Designing a minibinder against a Nocardia DUF3558 protein

The target was a DUF3558 domain-containing protein from Nocardia, possibly just one domain of it. Its site combined a strand surface, a neighbouring helix and several loops. All structures and binding effects here were computational predictions, with no experimental measurement behind them.

Target sequence: MRRLLTTPVKAICTLALAVAAAGCSGGSTPAPRPAVDDPNVLAGCGPLADAAIAAQLQASAARQQTSPTICTWKVDHPGGTTDLTYAWLANDTLMRDSELAAQQGYRIEKTVIKRFGAMYWRDPRDPGSCAVTAFDGGTVTWWVQNRDHAAQPDPCAAAMTLMQSTLAVDGI

The starting 67-residue binder: MEERTLTKRELLELAQKLGFSIFPPRDPDDDPVLQIRPPDDDDNIIRLSLNDSDDDEVEANLPDIKQ

The predicted pose of the binder on its target:
């Protein structure tokens, strides 16, 4: 419980003080969207519109399926259907998620996305499934799962592309 | 830990705020069930169907919450 107060409160206070620091942050922070009272763009279903998600997966459409806290899409492409799941958590769960995933038989590959610690994780029994998790003020995960369980289109590449696009919106 | 009944929406919001680990369905077409894992209890796995309505109720064993 106490971890939640540290993360949200510090982020809010930092954003509130960003008005005083806007001149210090130069071109990044005062770009088209000042950060004063900005909601966390990673929360909910994240910052990518359905059309952007579809485009990144070379699909005609992506249809969101569930609640704004844990969001899923179905994406239809010429080869079949791919399911996507996006989750945002207010706490740093990256290490615990890595440990629990390994206990469940997932294969973990640690990586870095720009300055964000991250990992791939995939079920070795399903070549159509891959996820990327990253920490950026909270824990963000994209899961990509081809319904035919085929390795193409590459679910790890898709998850990484979605994650890179997601984190670029939150990048300063 | 305390067993509680809450809606799917309430559970997901709580998991987000408290940083429960969340694992995707291994087969979303055939078994579209998330695993939600509260911290500090590796044996406590809350299973949540992606197909249920946000207003459907679930029973879950949750940490004692004082919010």
């Amino acid at each position: 419980m106490r971890r939640l107060l540290t993360t949200p409160v510090k982020a809010i206070c930092t954003l509130a003080l960003a008005v005083a620091a806007a001149g210090c942050s130069g071109g990044s922070t005062p770009a088209p969207r000042p950060a004063v009272d900005d909601p966390n763009v990673l929360a909910g279903c994240g910052p990518l519109a359905d059309a952007a998600i579809a485009a990144q997966l070379q699909a005609s459409a992506a249809r969101q399926q569930t609640s704004p806290t844990i969001c899923t899409w179905k994406v239809d492409h010429p080869g079949g259907t791919t399911d996507l799941t996006y989750a945002w958590l207010a706490n740093d769960t990256l290490m615990r998620d890595s440990e629990l995933a390994a206990q469940q038989g997932y294969r973990i590959e640690k990586t870095v996305i720009k300055r964000f610690g991250a990992m791939y994780w995939r079920d070795p029994r399903d070549p159509g499934s891959c996820a990327v998790t990253a920490f950026d003020g909270g824990t963000v995960t994209w899961w990509v799962q081809n319904r035919d369980h085929a390795a193409q289109p590459d679910p790890c590449a898709a998850a990484m592309t979605l994650m890179q696009s997601t984190l670029a919106v939150d990048g300063i | 830990m305390e067993e509680r009944t809450l809606t799917k929406r309430e559970l997901l919001e709580l998991a987000q705020k408290l940083g429960f680990s969340i694992f995707p369905p291994r087969d979303p077409d055939d078994d579209p069930v998330l695993q939600i894992r509260p911290p500090d209890d590796d044996d406590n796995i809350i299973r949540l169907s992606l197909n249920d309505s946000d207003d459907d109720e679930v029973e879950a064993n949750l940490p004692d919450i004082k919010q």

The binder's second strand ran across the site, with Ile22 against target Ile70 and Leu89, Phe23 against target Leu100, Ala101 and Trp121, and Pro24 against target Trp143. Each step made substitutions in the parent sequence, the best design up to that point.

Predicted binding with isoleucine 22 to leucine and aspartate 29 to glutamate held about level. Leu22 kept target Leu89 but lost Ile70, and Glu29 gave up the aspartate's salt bridge to target Arg147. Neither contact seemed essential, and the parent sequence stayed.

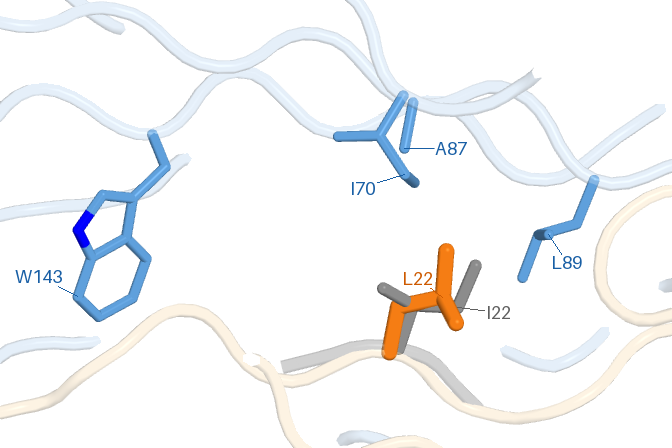
Isoleucine 22 to leucine, with the old side chain gray, the new one orange, and target Ile70, Ala87, Leu89 and Trp143 blue. These views use one predicted model apiece and draw its polar contacts as dashes; the text counts only contacts that most of the models share.

When the binder took on aspartate 27 to glutamine and aspartate 64 to serine, the result was a predicted loss of binding. Asp27 had only grazed target His149, and position 64 made no steady contact. The cost may have been indirect, since binder Pro25 lost its backbone hydrogen bond to target Gln145. Both were discarded.

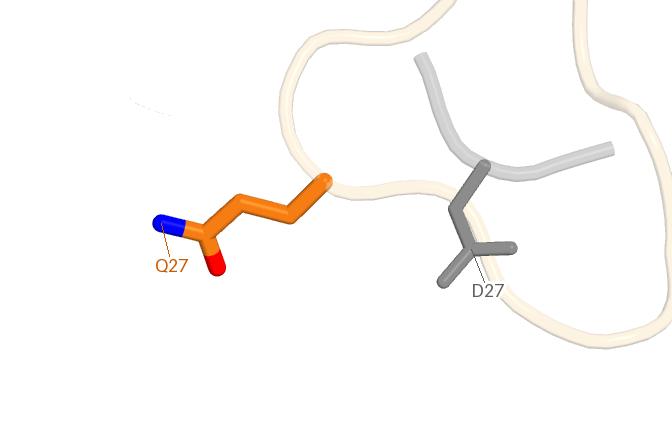
Aspartate 27 to glutamine, with the old binder laid onto the new pose and no target residue close enough to draw.

In this binder, proline 24 to phenylalanine with arginine 37 to phenylalanine boosted predicted binding, and both were kept. Phe24 reached beyond target Trp143 to Thr85 and Gln145, and its backbone hydrogen-bonded to Gln145. Phe37 preserved the arginine's backbone bond to target Arg96 and its packing on Leu100. Fuller coverage of the strand surface was a plausible cause, though the substitutions were not separated.

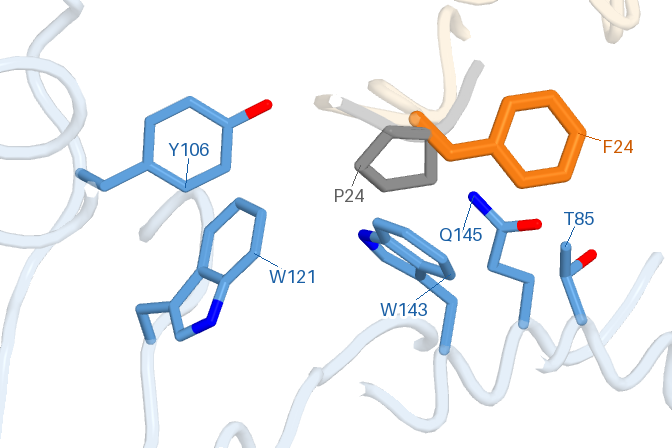
Proline 24 to phenylalanine, among target Thr85, Tyr106, Trp121, Trp143 and Gln145.

What arginine 9 to alanine and phenylalanine 23 to lysine produced was far weaker predicted binding, with no reliable placement of the binder, and the pair was dropped. Arg9 had rested on target Pro68, while Phe23 had lain against target Asp97, Leu100, Ala101, Tyr106 and Trp121. Burying a charge in that largely hydrophobic pocket was the likelier, though unproven, problem.

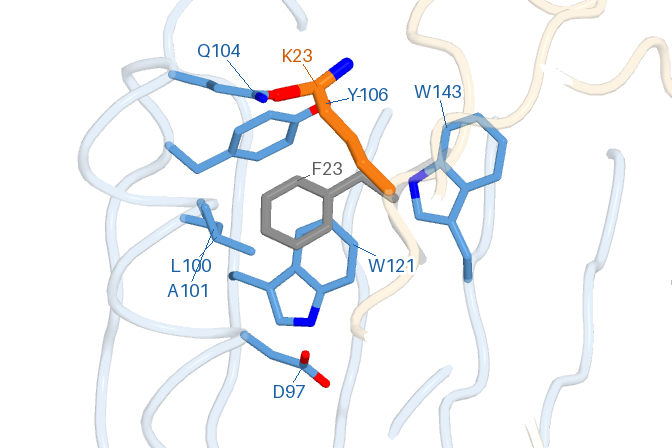
Phenylalanine 23 to lysine, among target Asp97, Leu100, Ala101, Tyr106 and Trp121.

Modelled binding with phenylalanine 23 to leucine improved, and this became the parent sequence. Leucine retained target Leu100, Ala101 and Trp121, exchanging Asp97 and Tyr106 for Gln104. Next door, binder Phe24 left target Gln145, gained Trp121 and Thr141, and made a backbone hydrogen bond to Tyr106. A smaller hydrophobe at 23 apparently let its neighbour settle more deeply.

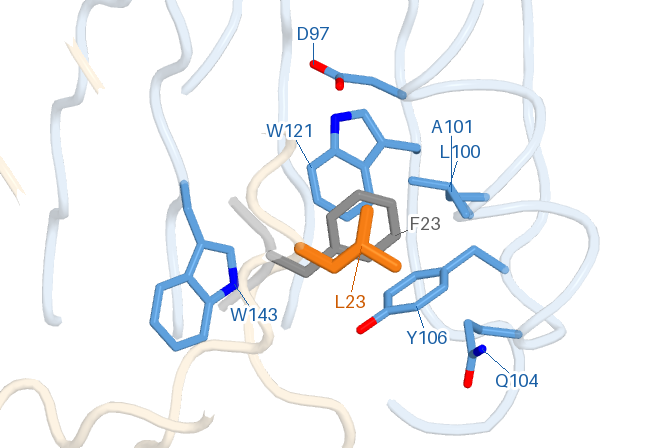
Phenylalanine 23 to leucine, among target Leu100, Ala101, Gln104, Tyr106 and Trp121.

Giving the binder phenylalanine 24 to isoleucine resulted in a predicted loss of binding, so phenylalanine stayed. Isoleucine kept target Thr85, Trp143 and the backbone bond to Tyr106, but no longer reached Trp121 or Thr141. The shorter, branched side chain probably underfilled a space suited to a ring.

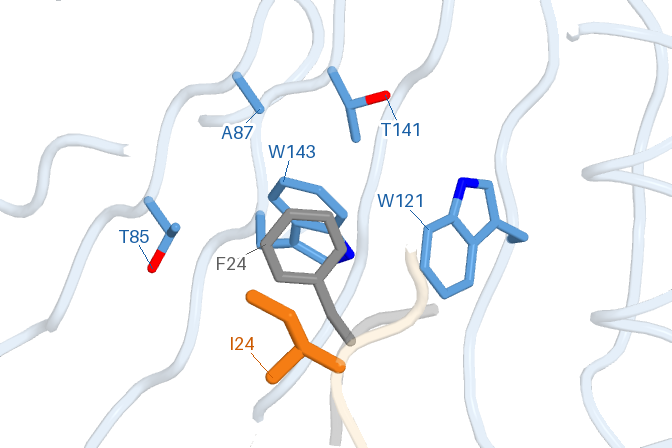
Phenylalanine 24 to isoleucine, among target Thr85, Trp121, Thr141 and Trp143.

In this binder, leucine 12 to isoleucine, proline 28 to lysine and glutamine 35 to serine reduced predicted binding and were discarded. Ile12, in the first helix, packed on target Thr69 and Ile70 as leucine had. Lys28 abandoned the proline's packing on target Trp143 and Gln145, perhaps the main cost, while Ser35 lost only a faint contact with target Gln104.

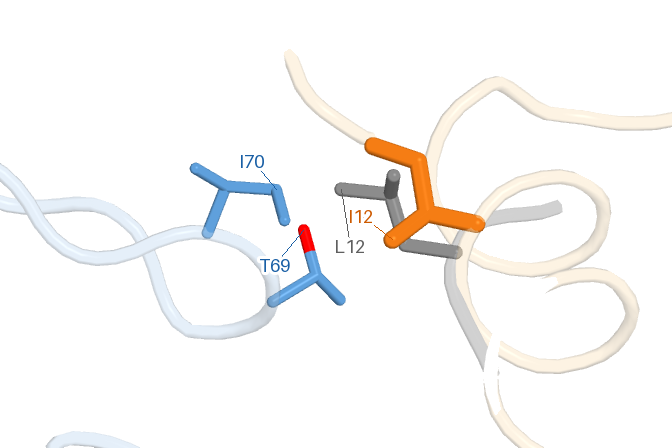
Leucine 12 to isoleucine, beside target Thr69 and Ile70.

What leucine 34 to valine and phenylalanine 37 to tyrosine produced, both in the third strand, was weaker computed binding, and neither was kept. Position 34 still just brushed target Ile70, and Tyr37 added a hydrogen bond to target Gln104. Binder Leu50 moved from target Trp143 to Ile70, but the contacts offered no clear explanation.

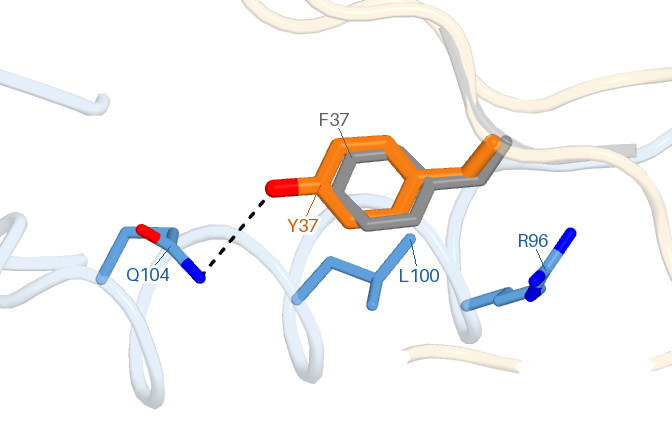
Phenylalanine 37 to tyrosine, beside target Arg96, Leu100 and Gln104.

Predicted binding with leucine 12 to isoleucine, leucine 14 to isoleucine and proline 25 to lysine improved, and all three were carried forward. Position 12 kept its contacts and position 14 had no steady ones. Lys25 left target Trp143 and sat near the like charge of target Arg125. However, binder Phe24 gained target Ala87, binder Arg26 gained target Trp143, and binder Asp27 formed a salt bridge to target Arg125. Removing the proline may have let the strand reseat.

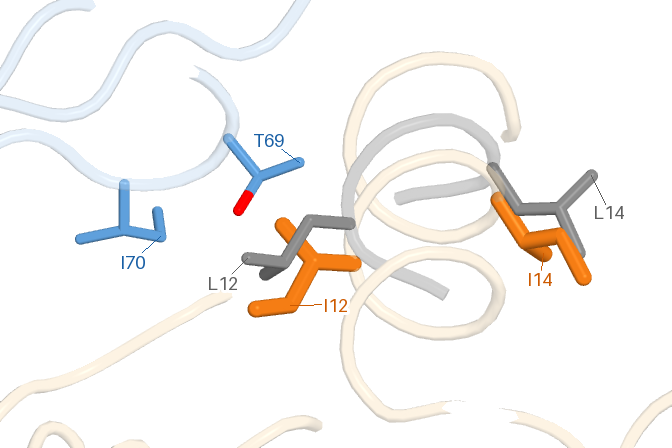
Leucine 12 to isoleucine and leucine 14 to isoleucine, with target Thr69 and Ile70.

When the binder took on isoleucine 22 to leucine, arginine 26 to isoleucine and proline 28 to glutamate, predicted binding barely changed, and the parent sequence stood. Leu22 still met target Leu89, and position 28 was by now off the interface. Ile26 kept target Trp143 and traded a salt bridge to Asp83 for packing on Gln145. Binder Asp27 lost target Arg125, while binder Asp30 gained a hydrogen bond to target His149. These exchanges may have cancelled.

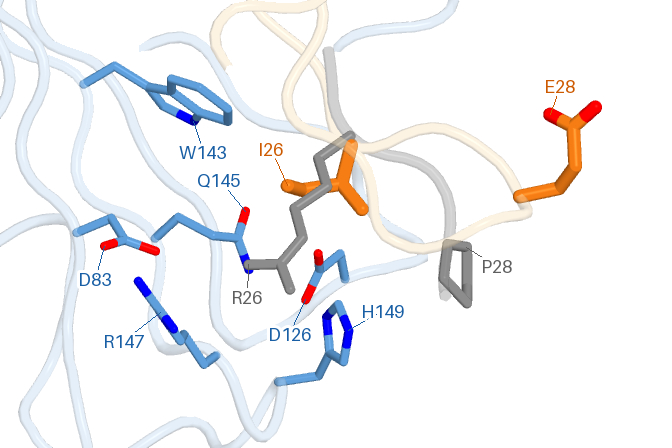
Arginine 26 to isoleucine and proline 28 to glutamate, with target Asp83, Trp143, Gln145 and His149.

In this binder, phenylalanine 20 to tyrosine, serine 21 to phenylalanine and leucine 50 to methionine sharply reduced predicted binding, leaving no trustworthy pose, and were rejected. Phe20 had touched the target only lightly, and Leu50 had packed on target Ile70 and Thr72. Ser21 had hydrogen-bonded to target Asp97, which a phenyl ring cannot do, making it a reasonable suspect.

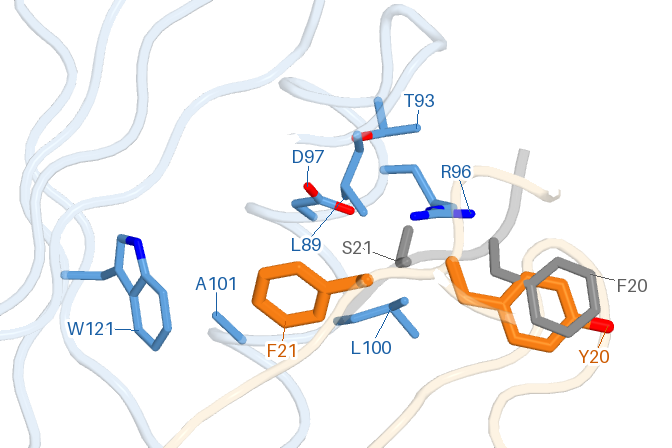
Serine 21 to phenylalanine and phenylalanine 20 to tyrosine, near target Leu89, Thr93, Arg96 and Asp97.

What arginine 26 to isoleucine and arginine 47 to glutamate produced was essentially unaltered predicted binding, so the parent sequence remained. Position 47 made no steady contact, and Ile26 again exchanged target Asp83 for Gln145. The pose shifted, gaining the bond from binder Asp30 to target His149 but losing those from binder Gly19 to target Asn91 and binder Asp27 to target Arg125.

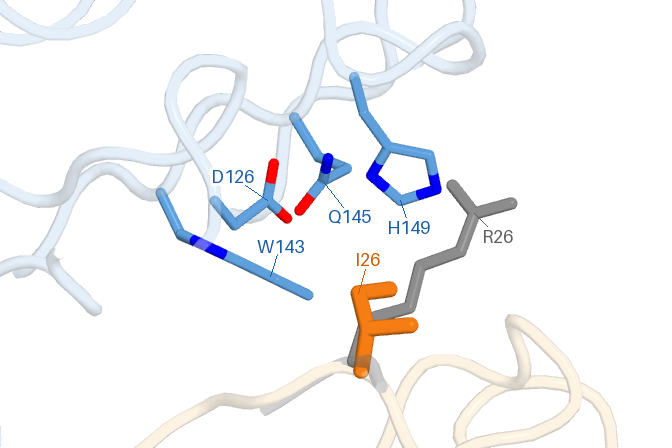
Arginine 26 to isoleucine, with the old binder laid onto the new pose, near target Trp143, Gln145 and His149.

Predicted binding with serine 21 to arginine and proline 39 to methionine worsened greatly, no dependable pose emerged, and both were dropped. Pro39 had merely skimmed target Arg96. Arginine could in principle pair with the serine's partner, target Asp97, but this second bulky replacement suggested that position 21 had little room.

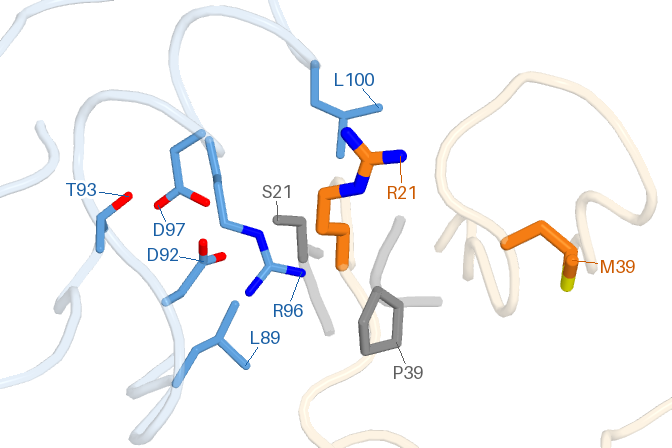
Serine 21 to arginine and proline 39 to methionine, near target Thr93, Arg96, Asp97 and Leu100.

Giving the binder aspartate 27 to glutamine alone resulted in a predicted loss of binding, and aspartate was retained. Neutral glutamine escaped the like charge of target Asp123 but forfeited the salt bridge to Arg125, only grazing His149. In this parent sequence the attraction apparently outweighed the repulsion.

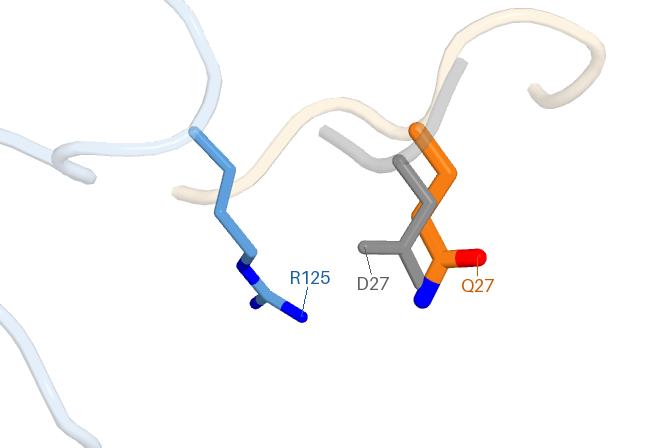
Aspartate 27 to glutamine, beside target Arg125.

In this binder, phenylalanine 37 to tryptophan with leucine 50 to arginine greatly reduced predicted binding and was discarded. Trp37 kept the contacts with target Arg96, Leu100 and Gln104, although binder Asp42 lost target Leu100. Arg50 left target Ile70 and Thr72 for a salt bridge to Asp83, a hydrogen bond to Thr85 and packing on Trp143. Those new contacts perhaps could not repay the cost of burying a charge.

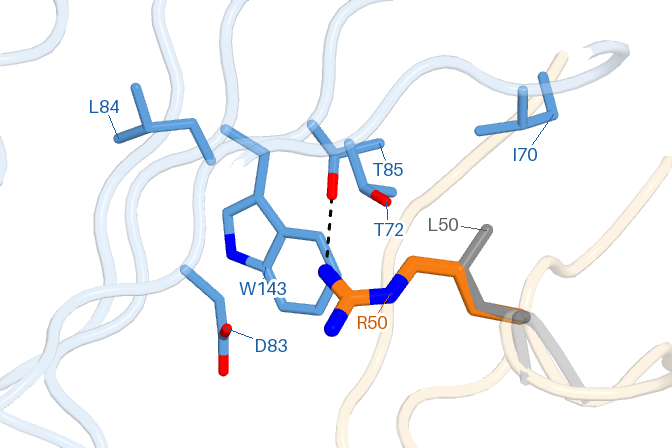
Leucine 50 to arginine, among target Ile70, Thr72, Asp83, Thr85 and Trp143.

What isoleucine 22 to threonine and aspartate 54 to leucine produced was much weaker predicted binding, and neither was kept. Thr22 hardly reached target Leu89, and Leu54 could not make the aspartate's hydrogen bonds to target Ser67 and Thr69. A polar group had entered a hydrophobic spot and a hydrophobe a polar one, so either could have been responsible.

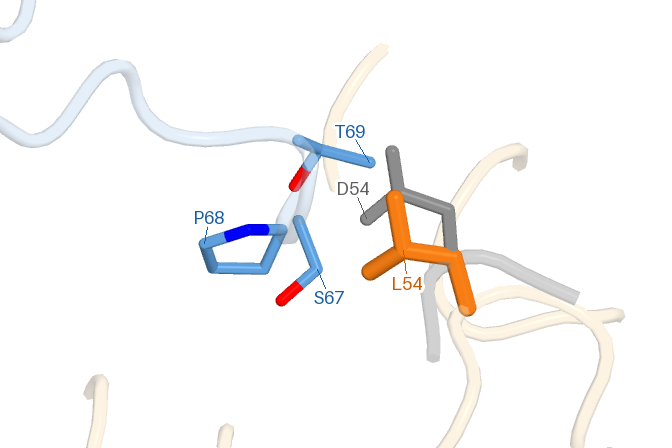
Aspartate 54 to leucine, beside target Ser67, Pro68 and Thr69.

Computed binding with arginine 26 to isoleucine alone worsened, and the parent sequence stayed. Ile26 packed on target Trp143 and Gln145, but the salt bridges from binder position 26 to target Asp83 and binder Asp27 to target Arg125 both disappeared. This time no bond to target His149 arose that might have compensated.

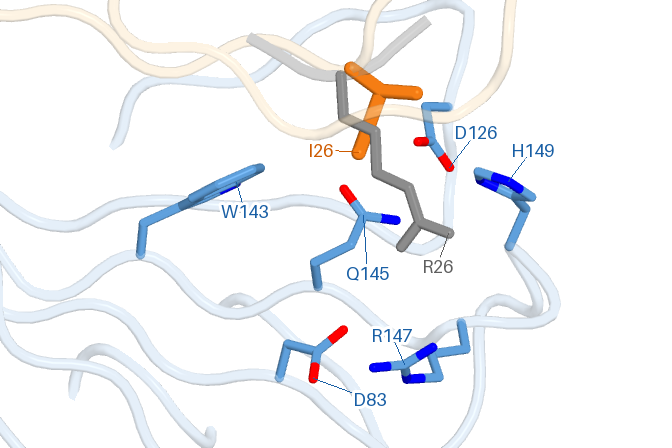
Arginine 26 to isoleucine, near target Asp83, Trp143, Gln145 and His149.

When the binder took on leucine 18 to asparagine together with arginine 26 to isoleucine, the result was a predicted improvement in binding, and both were kept. The same salt bridges went, but binder Asp30 bonded to target His149 and binder Lys25 moved clear of target Arg125. Comparison with Ile26 alone pointed to Asn18, yet this loop residue only brushed target Asn91, as leucine had, so its own contacts did not explain the gain.

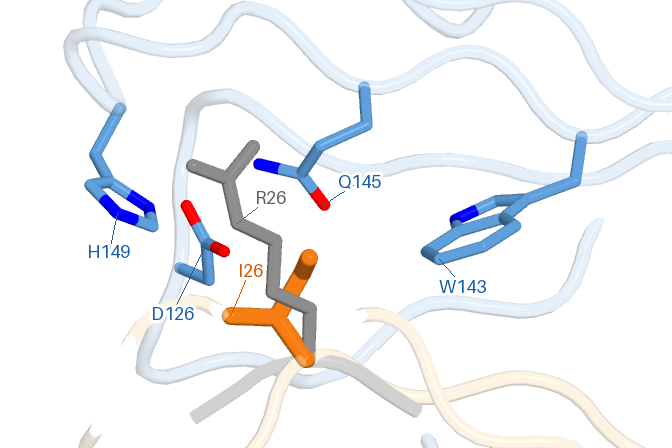
Arginine 26 to isoleucine, with the old binder laid onto the new pose, near target Asp126, Trp143, Gln145 and His149.

That design was the best overall, with a confidently modelled interface and far better predicted binding than the start.

Its sequence: MEERTLTKRELIEIAQKNGFSILFKIDPDDDPVLQIFPPDDDDNIIRLSLNDSDDDEVEANLPDIKQ

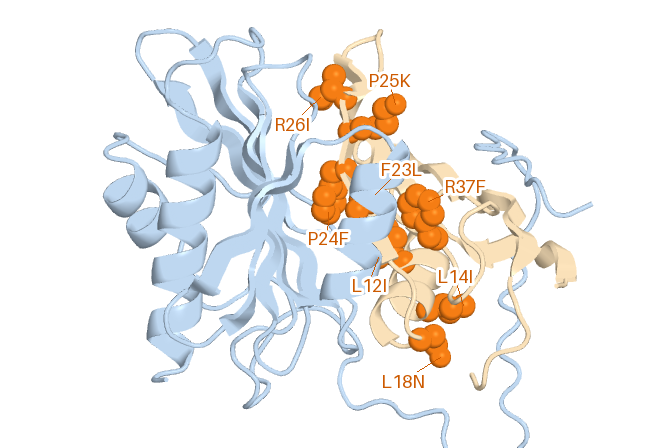
The whole final complex, with the target pale blue, the binder pale orange and side chains that differ from the start as orange spheres.

The predictions favored a hydrophobic run along the binder's second strand: isoleucine or leucine at 22 against target Leu89, leucine at 23 against target Leu100, Ala101 and Trp121, and phenylalanine at 24 spanning target Thr85, Ala87, Trp121, Thr141 and Trp143. The evidence was firmest at 23 and 24, where substitutions were tested singly. Around this core, the preferred design placed binder Ile12 and Leu50 on target Ile70, and binder Phe37 on target Leu100 and Gln104. It kept small polar partners at the rim, binder Ser21 for target Asp97 and binder Asp54 for target Thr69. Isoleucine at 26 was favored only alongside asparagine at 18.

The predictions disfavored isoleucine at 24 and glutamine at 27. From combined substitutions, and so less certainly, they also argued against bulk at 21, positive charge at 23 or 50, threonine at 22, leucine at 54 and rings larger than phenylalanine at 37. An extra hydrogen bond or salt bridge was no guarantee of better predicted binding.